The starting design was an antibody Fv modelled against a SMI1/KNR4 family protein from Planctomycetia. Its heavy chain laid greasy side chains along a target helix and reached polar ones toward acidic patches, while its light chain covered neighboring loops. All the structures and effects described here were computed, not measured.

Target: MAGELEILKQLVPPPEEPVCPDGDWRAIEAQLGIEFPGDYKRFIADYGSGSLQSFLHIWNYLTLPAEQDPKEIIQQITAEYEYDQAAGYEIDFVAYPEPGGLIPFASTDDGNYLNWRTAGAPDDWSVVAYDCGSGQLICAESVGMVACLCRLVQQENPFGNAFCNVDSFSPPITYRP

Starting design: VH: EVQLVQSGAEVKKPGASVKVSCKASGYFFTLFLMHWVRQAPGQGLEWMGRINHLSEGANYAQKFQGRVTMTRDTSISTAYMELSRLRSDDTAVYYCARQKMDYWGQGTLVTVSS VL: QSVLTQPPSVSEAPRQRVTISCSGSSSNIGNFYFHWYQQLPGKAPKLLIYYNGRRPAGVSDRFSGSKSGTSASLAISGLQSEDEADYYCAASDRNNRYVVFGGGTKLTVL

The predicted pose of the binder on its target:
């Protein structure tokens, strides 16, 4: 966990001036009825809001506009997953806030999403990709967000051949606010 | 309910440009991609490209590369498709369609004539 | 100038079954997902079938889709006069970056 963030920082330097790197985590966590994983909070503390390769956009839950309800954002995105699941996904969809429900934390220019599967303690949450092209949910080989990002930036797809083309992470690797 | 409402019909001369708008409502605009598709009179559907409204990242069909630009204004939930150096064979109905092409705009007729 | 080939027209009697084919021209199309759209005269296209065989909410189970290799089929059973339309197949890559449409098939219900 902490070692994975240090590896990531060697591969992708954090911005000199991260955008919104801190804020009231307890307030957003109370709104959502969850605690975020520690690796996510540490990632935001170092990197702030931004995107990998101008392609994979990391969602900073501290920056939601006051008029937008984070539960509605989660519901609107995951309604696409629930709609597609009626045709039989490999992984059963569970609606947030039920245990195991999906909470999105990143999106790509291809319309794909990364989610936490909120089963168990937050630091044990697995990462699930929604592949818009196939309508499938795919579990990562690794646990945690930062572990998945480390794999991606080294051109090792933790979702097999789904979610993205590894050429999207051809060096140099950049994170831009 | 999801709605996509497009700008009205346009008549253009060869060599001009046209910019078609598509105003979205009923969903969070930046969460979903937008496709642009056209249909010449008596012809089939032709995919032009798509845009991510969050980043403005776009992919264009090779046929339109260099002539098409897709943009958006997130403050008014509106997508735009601009086609330059118009020719008479660009006469078509132009559609916007949300991410899975499950919701379509009503279409915008663009006529290119001398 | 579509990579996907559809018959220009098909016809069949009411209450019968019709199949509309969609053929890709190369092996790289075999990794694509096929979608089907219905277009009534003067209307925007409507999604009928996506990801080879899934139906959106509100689409009758009279419509079914299938894929075999680089080819796809749309089947319509219990034909009704309201089914007279143009039908387009489309193929998209795994990441939905690019979409290709077939040339379309006009269905007539005699």
């Amino acid at each position: 966990m902490a070692g994975e963030l240090e590896i990531l920082k060697q591969l992708v330097p954090p911005p000199e001036e991260p955008v919104c790197p801190d804020g009231d985590w307890r307030a957003i966590e109370a709104q959502l009825g969850i605690e975020f994983p520690g690796d996510y909070k540490r990632f935001i503390a170092d990197y702030g809001s931004g995107s990998l390769q101008s392609f994979l956009h990391i969602w900073n839950y501290l920056t939601l506009p006051a008029e937008q309800d984070p539960k509605e954002i989660i519901q609107q995105i995951t309604a696409e997953y629930e709609y597609d699941q009626a045709a039989g996904y490999e992984i059963d969809f569970v609606a947030y806030p039920e245990p195991g429900g999906l909470i999105p934390f990143a999106s790509t220019d291809d319309g794909n999403y990364l989610n936490w599967r909120t089963a168990g303690a937050p630091d044990d949450w697995s990462v699930v990709a929604y592949d818009c092209g196939s309508g499938q949910l795919i579990c990562a080989e690794s646990v945690g967000m930062v572990a998945c990002l480390c794999r991606l930036v080294q051109q090792e797809n933790p979702f097999g051949n789904a979610f993205c083309n590894v050429d999207s992470f051809s060096p140099p690797i950049t994170y831009r606010p | 309910e999801v709605q996509l409402v497009q700008s009205g019909a346009e008549v253009k001369k060869p060599g001009a440009s046209v910019k078609v708008s598509c105003k979205a409502s009923g969903y969070f605009f930046t969460l979903f991609l937008m496709h642009w598709v056209r249909q010449a009179p008596g012809q089939g559907l032709e995919w032009m490209g798509r845009i991510n409204h969050l980043s403005e990242g776009a992919n264009y069909a090779q046929k339109f590369q260099g002539r098409v630009t897709m943009t958006r204004d997130t403050s008014i939930s509106t997508a735009y498709m601009e086609l330059s150096r118009l020719r008479s064979d660009d006469t078509a109905v132009y559609y916007c369609a949300r991410q899975k092409m499950d919701y379509w705009g009503q279409g915008t007729l663009v006529t290119v004539s001398s | 100038q579509s990579v996907l080939t559809q018959p220009p027209s098909v016809s069949e009697a009411p209450r019968q079954r019709v199949t509309i084919s969609c053929s890709g021209s190369s092996s790289n199309i075999g990794n694509f997902y096929f979608h089907w759209y219905q277009q009534l005269p003067g209307k925007a296209p409507k999604l009928l079938i996506y990801y080879n065989g899934r139906r959106p909410a509100g689409v009758s189970d009279r419509f079914s889709g299938s894929k075999s290799g680089t080819s796809a089929s749309l089947a319509i059973s219990g034909l009704q006069s309201e089914d007279e339309a143009d039908y387009y197949c489309a193929a998209s890559d795994r990441n939905n970056r690019y979409v290709v449409f077939g040339g379309g098939t006009k269905l007539t219900v005699l």

Numbering runs sequentially along each chain. Heavy Phe28, Leu31 and Phe32 lined the target helix around Ile73 and Glu80. Heavy CDR-H2 met target Asp109, CDR-H3 met target Glu80 and Asp84, and light Tyr33 and Tyr51 rested on target Gly133 and Ser134.

The first round tried light Tyr33Lys, and the predicted call was better. The tyrosine had simply rested on target Gly133 and Ser134. Lysine kept those contacts, formed a salt bridge with target Asp84 and hydrogen-bonded to the loop's backbone. A flexible positive side chain probably suited this acidic neighborhood, and it was carried forward.

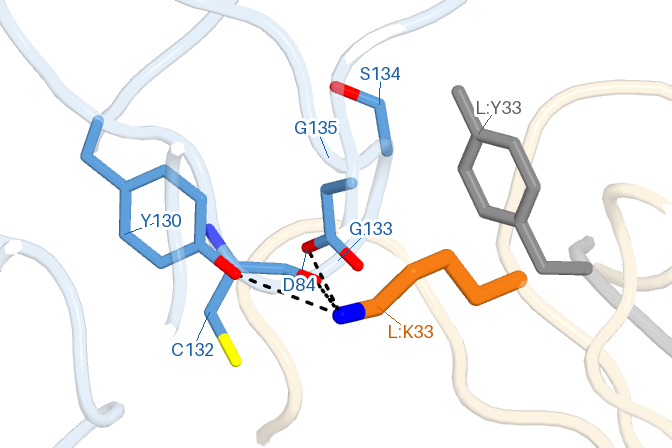
Light Tyr33Lys near target Asp84, Gly133 and Ser134, with the old side chain gray, the new one orange and target residues blue. Throughout, dashed lines are the polar contacts of just the one model drawn; the text counts only contacts that most of the models share.

Light Asn96Gly had a strongly unfavorable predicted effect. Asparagine had packed against target Cys132, whereas glycine only grazed target Asp110. Light Tyr51 and Asn52 also lost hydrogen bonds, so the cost may have come from the light chain seating differently.

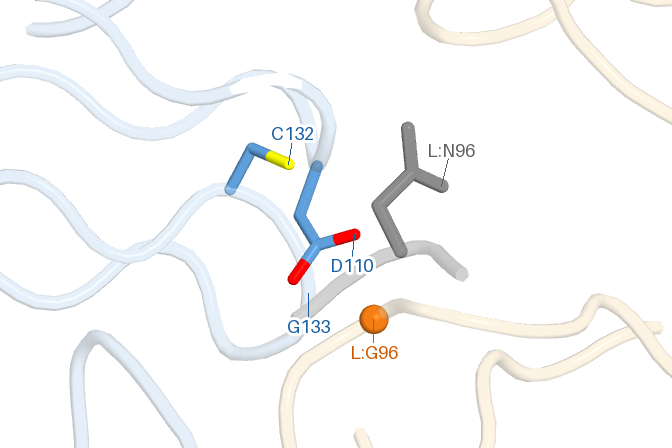
Light Asn96Gly beside target Asp110, Cys132 and Gly133.

Against the best design so far, heavy Ser55Tyr was predicted to bind far more weakly. Both residues touched target His57, but only serine hydrogen-bonded to target Asp109. Tyrosine's hydroxyl sits at the end of a large ring, probably too far out to do that job.

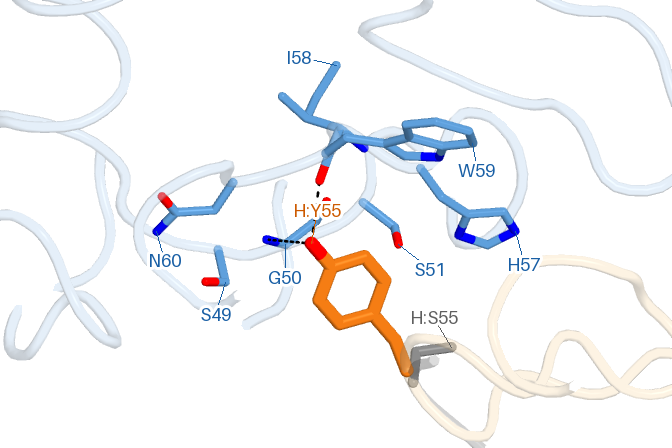
Heavy Ser55Tyr near target His57 and Trp59.

Heavy Gly57Tyr was also called far worse in the prediction. Glycine had brushed target Asp109. Tyrosine found no lasting contact, and heavy Leu33 came away from target Asp110 and Gly111, suggesting that the ring was hard to accommodate.

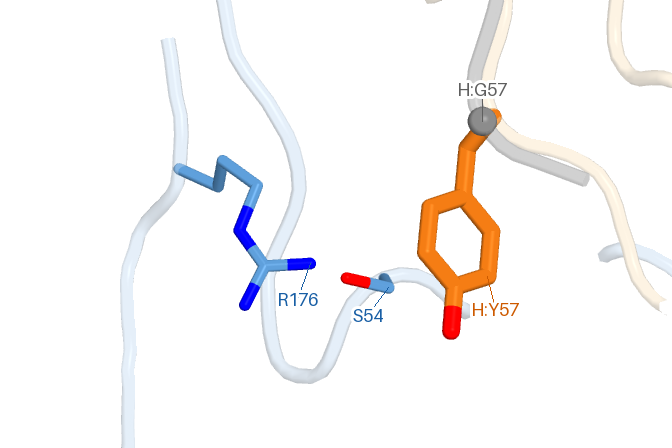
Heavy Gly57Tyr with target Ser54 and Arg176.

The next round combined heavy Ala58Thr with light Pro56Ala/Arg94Ser/Asn96Gly, and the modelled effect was very unfavorable. Light position 94 lost its hydrogen bond to the backbone of target Asn161, and light 96 again left target Cys132. The other two positions made little or no contact. Asn96Gly had already been costly alone, so the rest could not be judged.

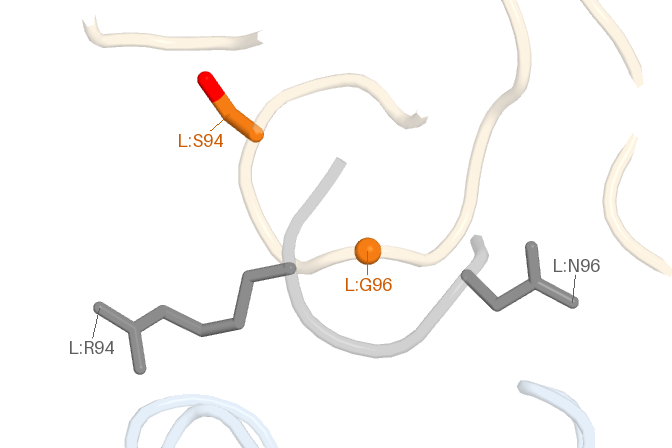
Light Asn96Gly and Arg94Ser, with no target residue near enough to draw.

Heavy Leu31Phe/Leu54Ile with light Asn31Gly/Ser92Gln gave weaker predicted binding than the best design so far. Heavy Phe31 kept leucine's contacts and added target Leu64, while heavy Ile54 moved from target His57 to Trp59. The light mutations altered only glancing contacts. Heavy Leu33 lost target Asp110, but no single mutation could be blamed.

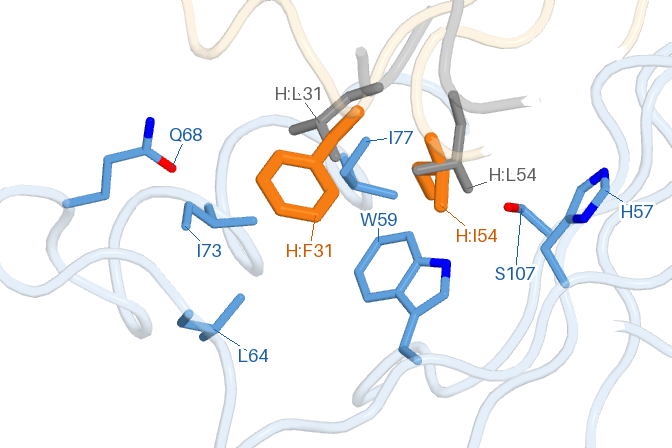
Heavy Leu31Phe and Leu54Ile among target His57, Trp59, Leu64, Ile73 and Ile77.

For heavy Phe28Ser, the computed verdict was worse. The ring had lain across target Gln68, Glu72, Ile73 and Gln76. Serine kept the backbone hydrogen bond to Gln76 and added another, but that apparently could not replace a broad packing surface.

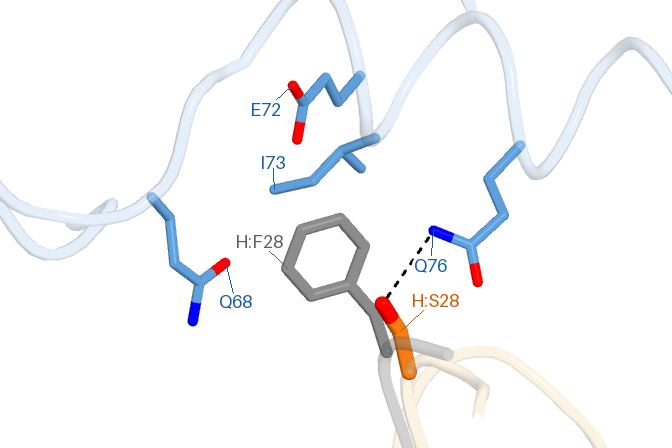
Heavy Phe28Ser beside target Gln68, Glu72, Ile73 and Gln76.

Heavy His53Pro/Gly57Ala/Ala58Thr with light Gly53Asp had a favorable predicted effect. Only heavy Ala57 touched the target, its methyl group packing against Asp109 where glycine had barely reached. Proline may have stiffened the loop, and elsewhere heavy Lys100 regained a hydrogen bond to target Tyr130. The credit belonged to the group, and all four were kept.

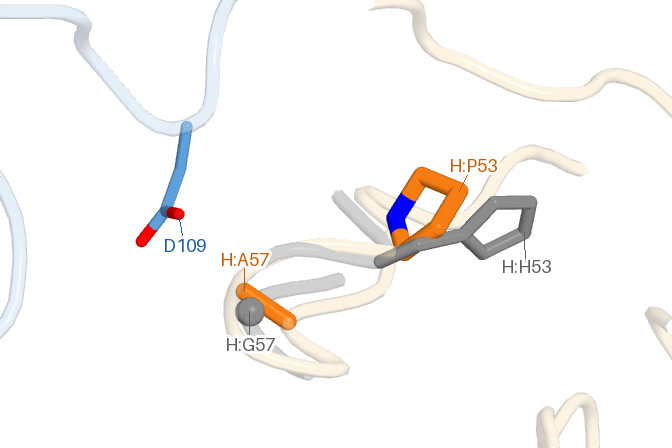
Heavy Gly57Ala and His53Pro with target Asp109.

Light Asn31Ser was predicted to be about equivalent to this new best. Neither side chain held on to the target, and a new hydrogen bond from light Asn95 to target Asn165 made no evident difference. The mutation was not kept.

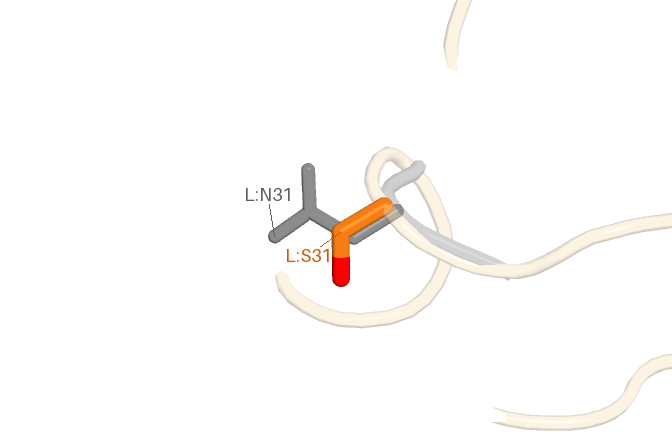
Light Asn31Ser, with no target residue near enough to draw.

Heavy Phe32Ser/Arg50Trp with light Tyr50Phe/Asn95Asp drew a predicted call of far worse. Heavy 32 left the target helix, heavy 50 lost target Asp109 and Asp110, and light 50 lost target Tyr83 and Asp84. Light Asp95 also brought a negative charge near target Asp110. The whole pose shifted, obscuring which change mattered most.

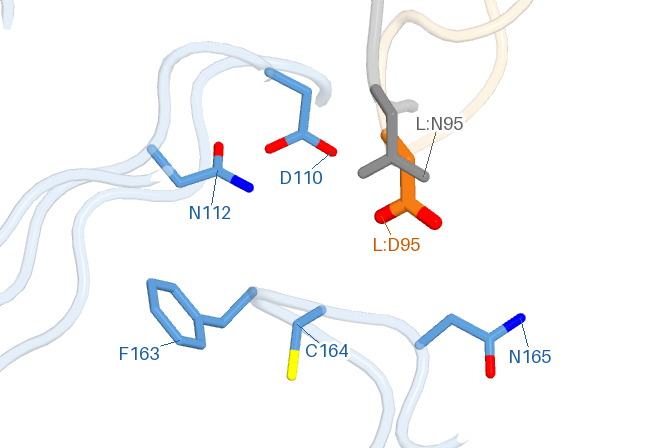
Light Asn95Asp near target Asp110, Cys164 and Asn165.

The expected effect of heavy Asp102Gln on binding was favorable. Aspartate had sat close to target Glu80, one negative charge against another. Neutral glutamine hydrogen-bonded to Glu80 and packed against target Tyr83, and light Tyr50 gained a hydrogen bond to target Asp84. Turning repulsion into attraction was the likely benefit, and the mutation stayed.

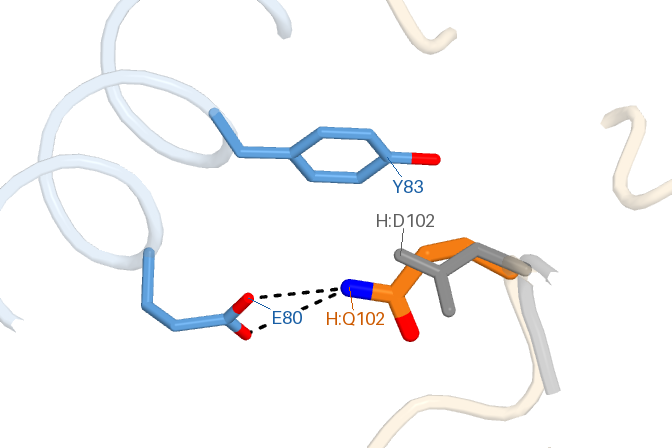
Heavy Asp102Gln beside target Glu80 and Tyr83.

Measured against that design by prediction alone, heavy Asn52Ile bound much more weakly. Isoleucine still touched target Asp109 but could not donate asparagine's hydrogen bond. As at heavy 55, this carboxylate seemed to need a well-placed polar partner.

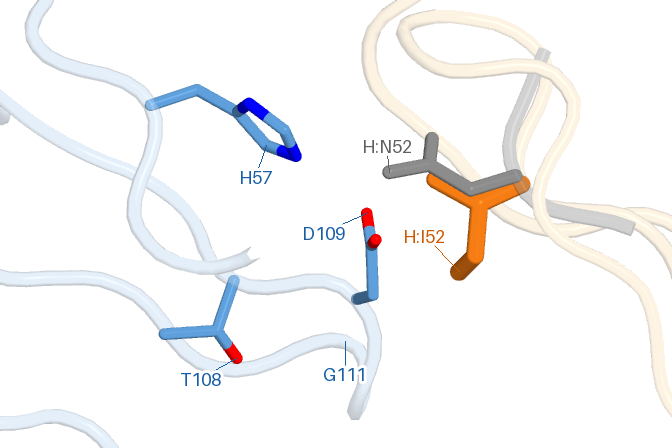
Heavy Asn52Ile near target His57, Asp109 and Gly111.

Heavy Tyr27His/Phe28Gly/Arg50Trp/Ala57Val came out far worse in the model. Heavy His27 gained contacts with target Gln68 and Gln76, but Gly28 gave up the ring's packing on the helix. Trp50 lost the salt bridge to target Asp110, and Val57 left target Asp109. The pose moved, so the blame could not be divided.

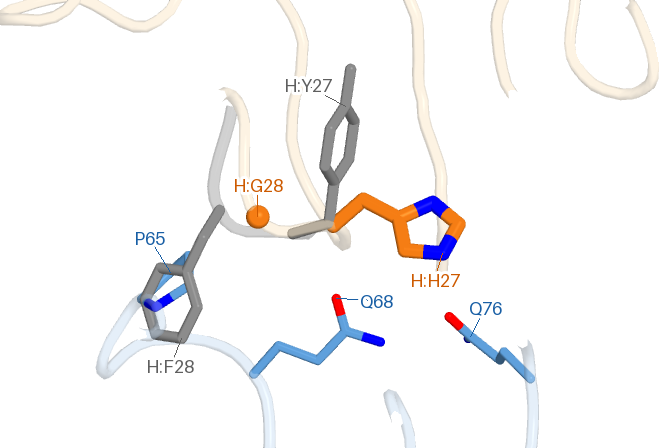
Heavy Phe28Gly and Tyr27His with target Pro65, Gln68 and Gln76.

Light Asn52Asp/Asp93Ser/Asn96Gly/Tyr98Thr had essentially no predicted effect. Three of these positions were clear of the target before and after. Light Asn96 now only skimmed the surface instead of packing against target Cys132, which may explain why glycine was tolerated this time, although the accompanying mutations could have compensated. None was kept.

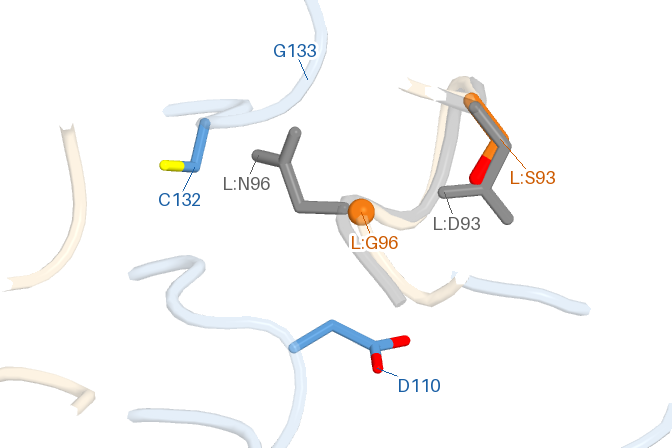
Light Asn96Gly and Asp93Ser with target Asp110, Cys132 and Gly133.

Heavy Arg50Asn roughly matched the best design so far in predicted binding. Arginine's salt bridge to target Asp110 and hydrogen bond to the backbone of target Asp109 both vanished, with nothing in their place. The contacts did not explain this tolerance, though light Arg97 offered Asp110 another positive partner. Arginine stayed.

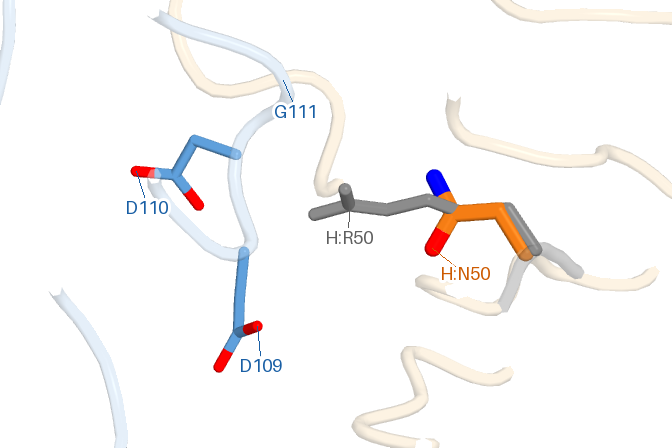
Heavy Arg50Asn beside target Asp109, Asp110 and Gly111.

For heavy Phe32Leu/Leu33Ile with light Asn95Lys/Asn96Tyr, the computed call was far worse. Heavy Leu32 kept target Glu80 but lost Gln76 and Ile77, and heavy Ile33 lost target Asp110. Light Lys95 added target Cys164 and Asn165, while light Tyr96 hardly made contact. Thinner heavy-chain packing was a plausible cause, though it was not tested alone.

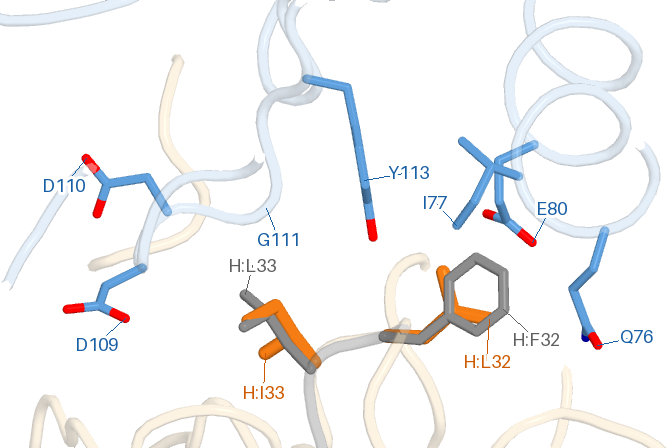
Heavy Phe32Leu and Leu33Ile with target Gln76, Ile77, Glu80, Asp110 and Gly111.

Light Asn96Gln had a negligible modelled effect and was not kept. The longer amide grazed target Asp110, Cys132 and Gly133 just as asparagine had.

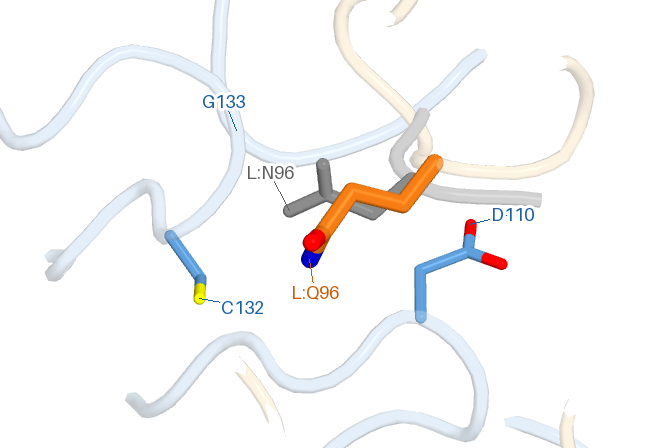
Light Asn96Gln beside target Asp110, Cys132 and Gly133.

The best design overall carried heavy His53Pro/Gly57Ala/Ala58Thr/Asp102Gln and light Tyr33Lys/Gly53Asp. It was predicted to bind far better than the start, with a confidently modelled interface.

Final design: VH: EVQLVQSGAEVKKPGASVKVSCKASGYFFTLFLMHWVRQAPGQGLEWMGRINPLSEATNYAQKFQGRVTMTRDTSISTAYMELSRLRSDDTAVYYCARQKMQYWGQGTLVTVSS VL: QSVLTQPPSVSEAPRQRVTISCSGSSSNIGNFKFHWYQQLPGKAPKLLIYYNDRRPAGVSDRFSGSKSGTSASLAISGLQSEDEADYYCAASDRNNRYVVFGGGTKLTVL

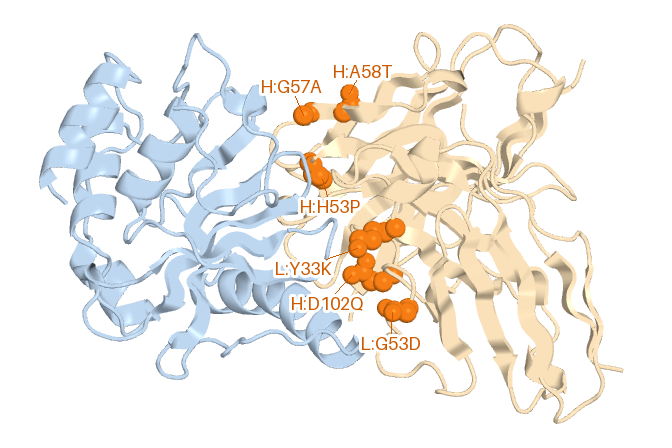
The final complex, with the target pale blue, the binder pale orange and side chains that differ from the start as orange spheres.

The predictions favored broad hydrophobic cover over the target helix around Ile73 and Ile77, supplied by heavy Phe28, Leu31 and Phe32. Only position 28 was tested alone, but every design that shrank either ring fared worse. Target Asp109 was best served by compact hydrogen-bond donors, heavy Asn52 and Ser55, with a small residue at heavy 57.

Around target Glu80 and Asp84, the models favored positive or neutral polar side chains: heavy Arg98, Lys100 and Gln102, and light Tyr50. Lysine also beat tyrosine at light 33, although in the final model it packed against target Ser134 beside light Tyr51 without its earlier salt bridge. Heavy 50 tolerated asparagine, so not every salt bridge appeared essential. The predictions argued against an acid facing target Glu80, a greasy replacement for heavy Asn52, and bulky rings at heavy 55 or 57.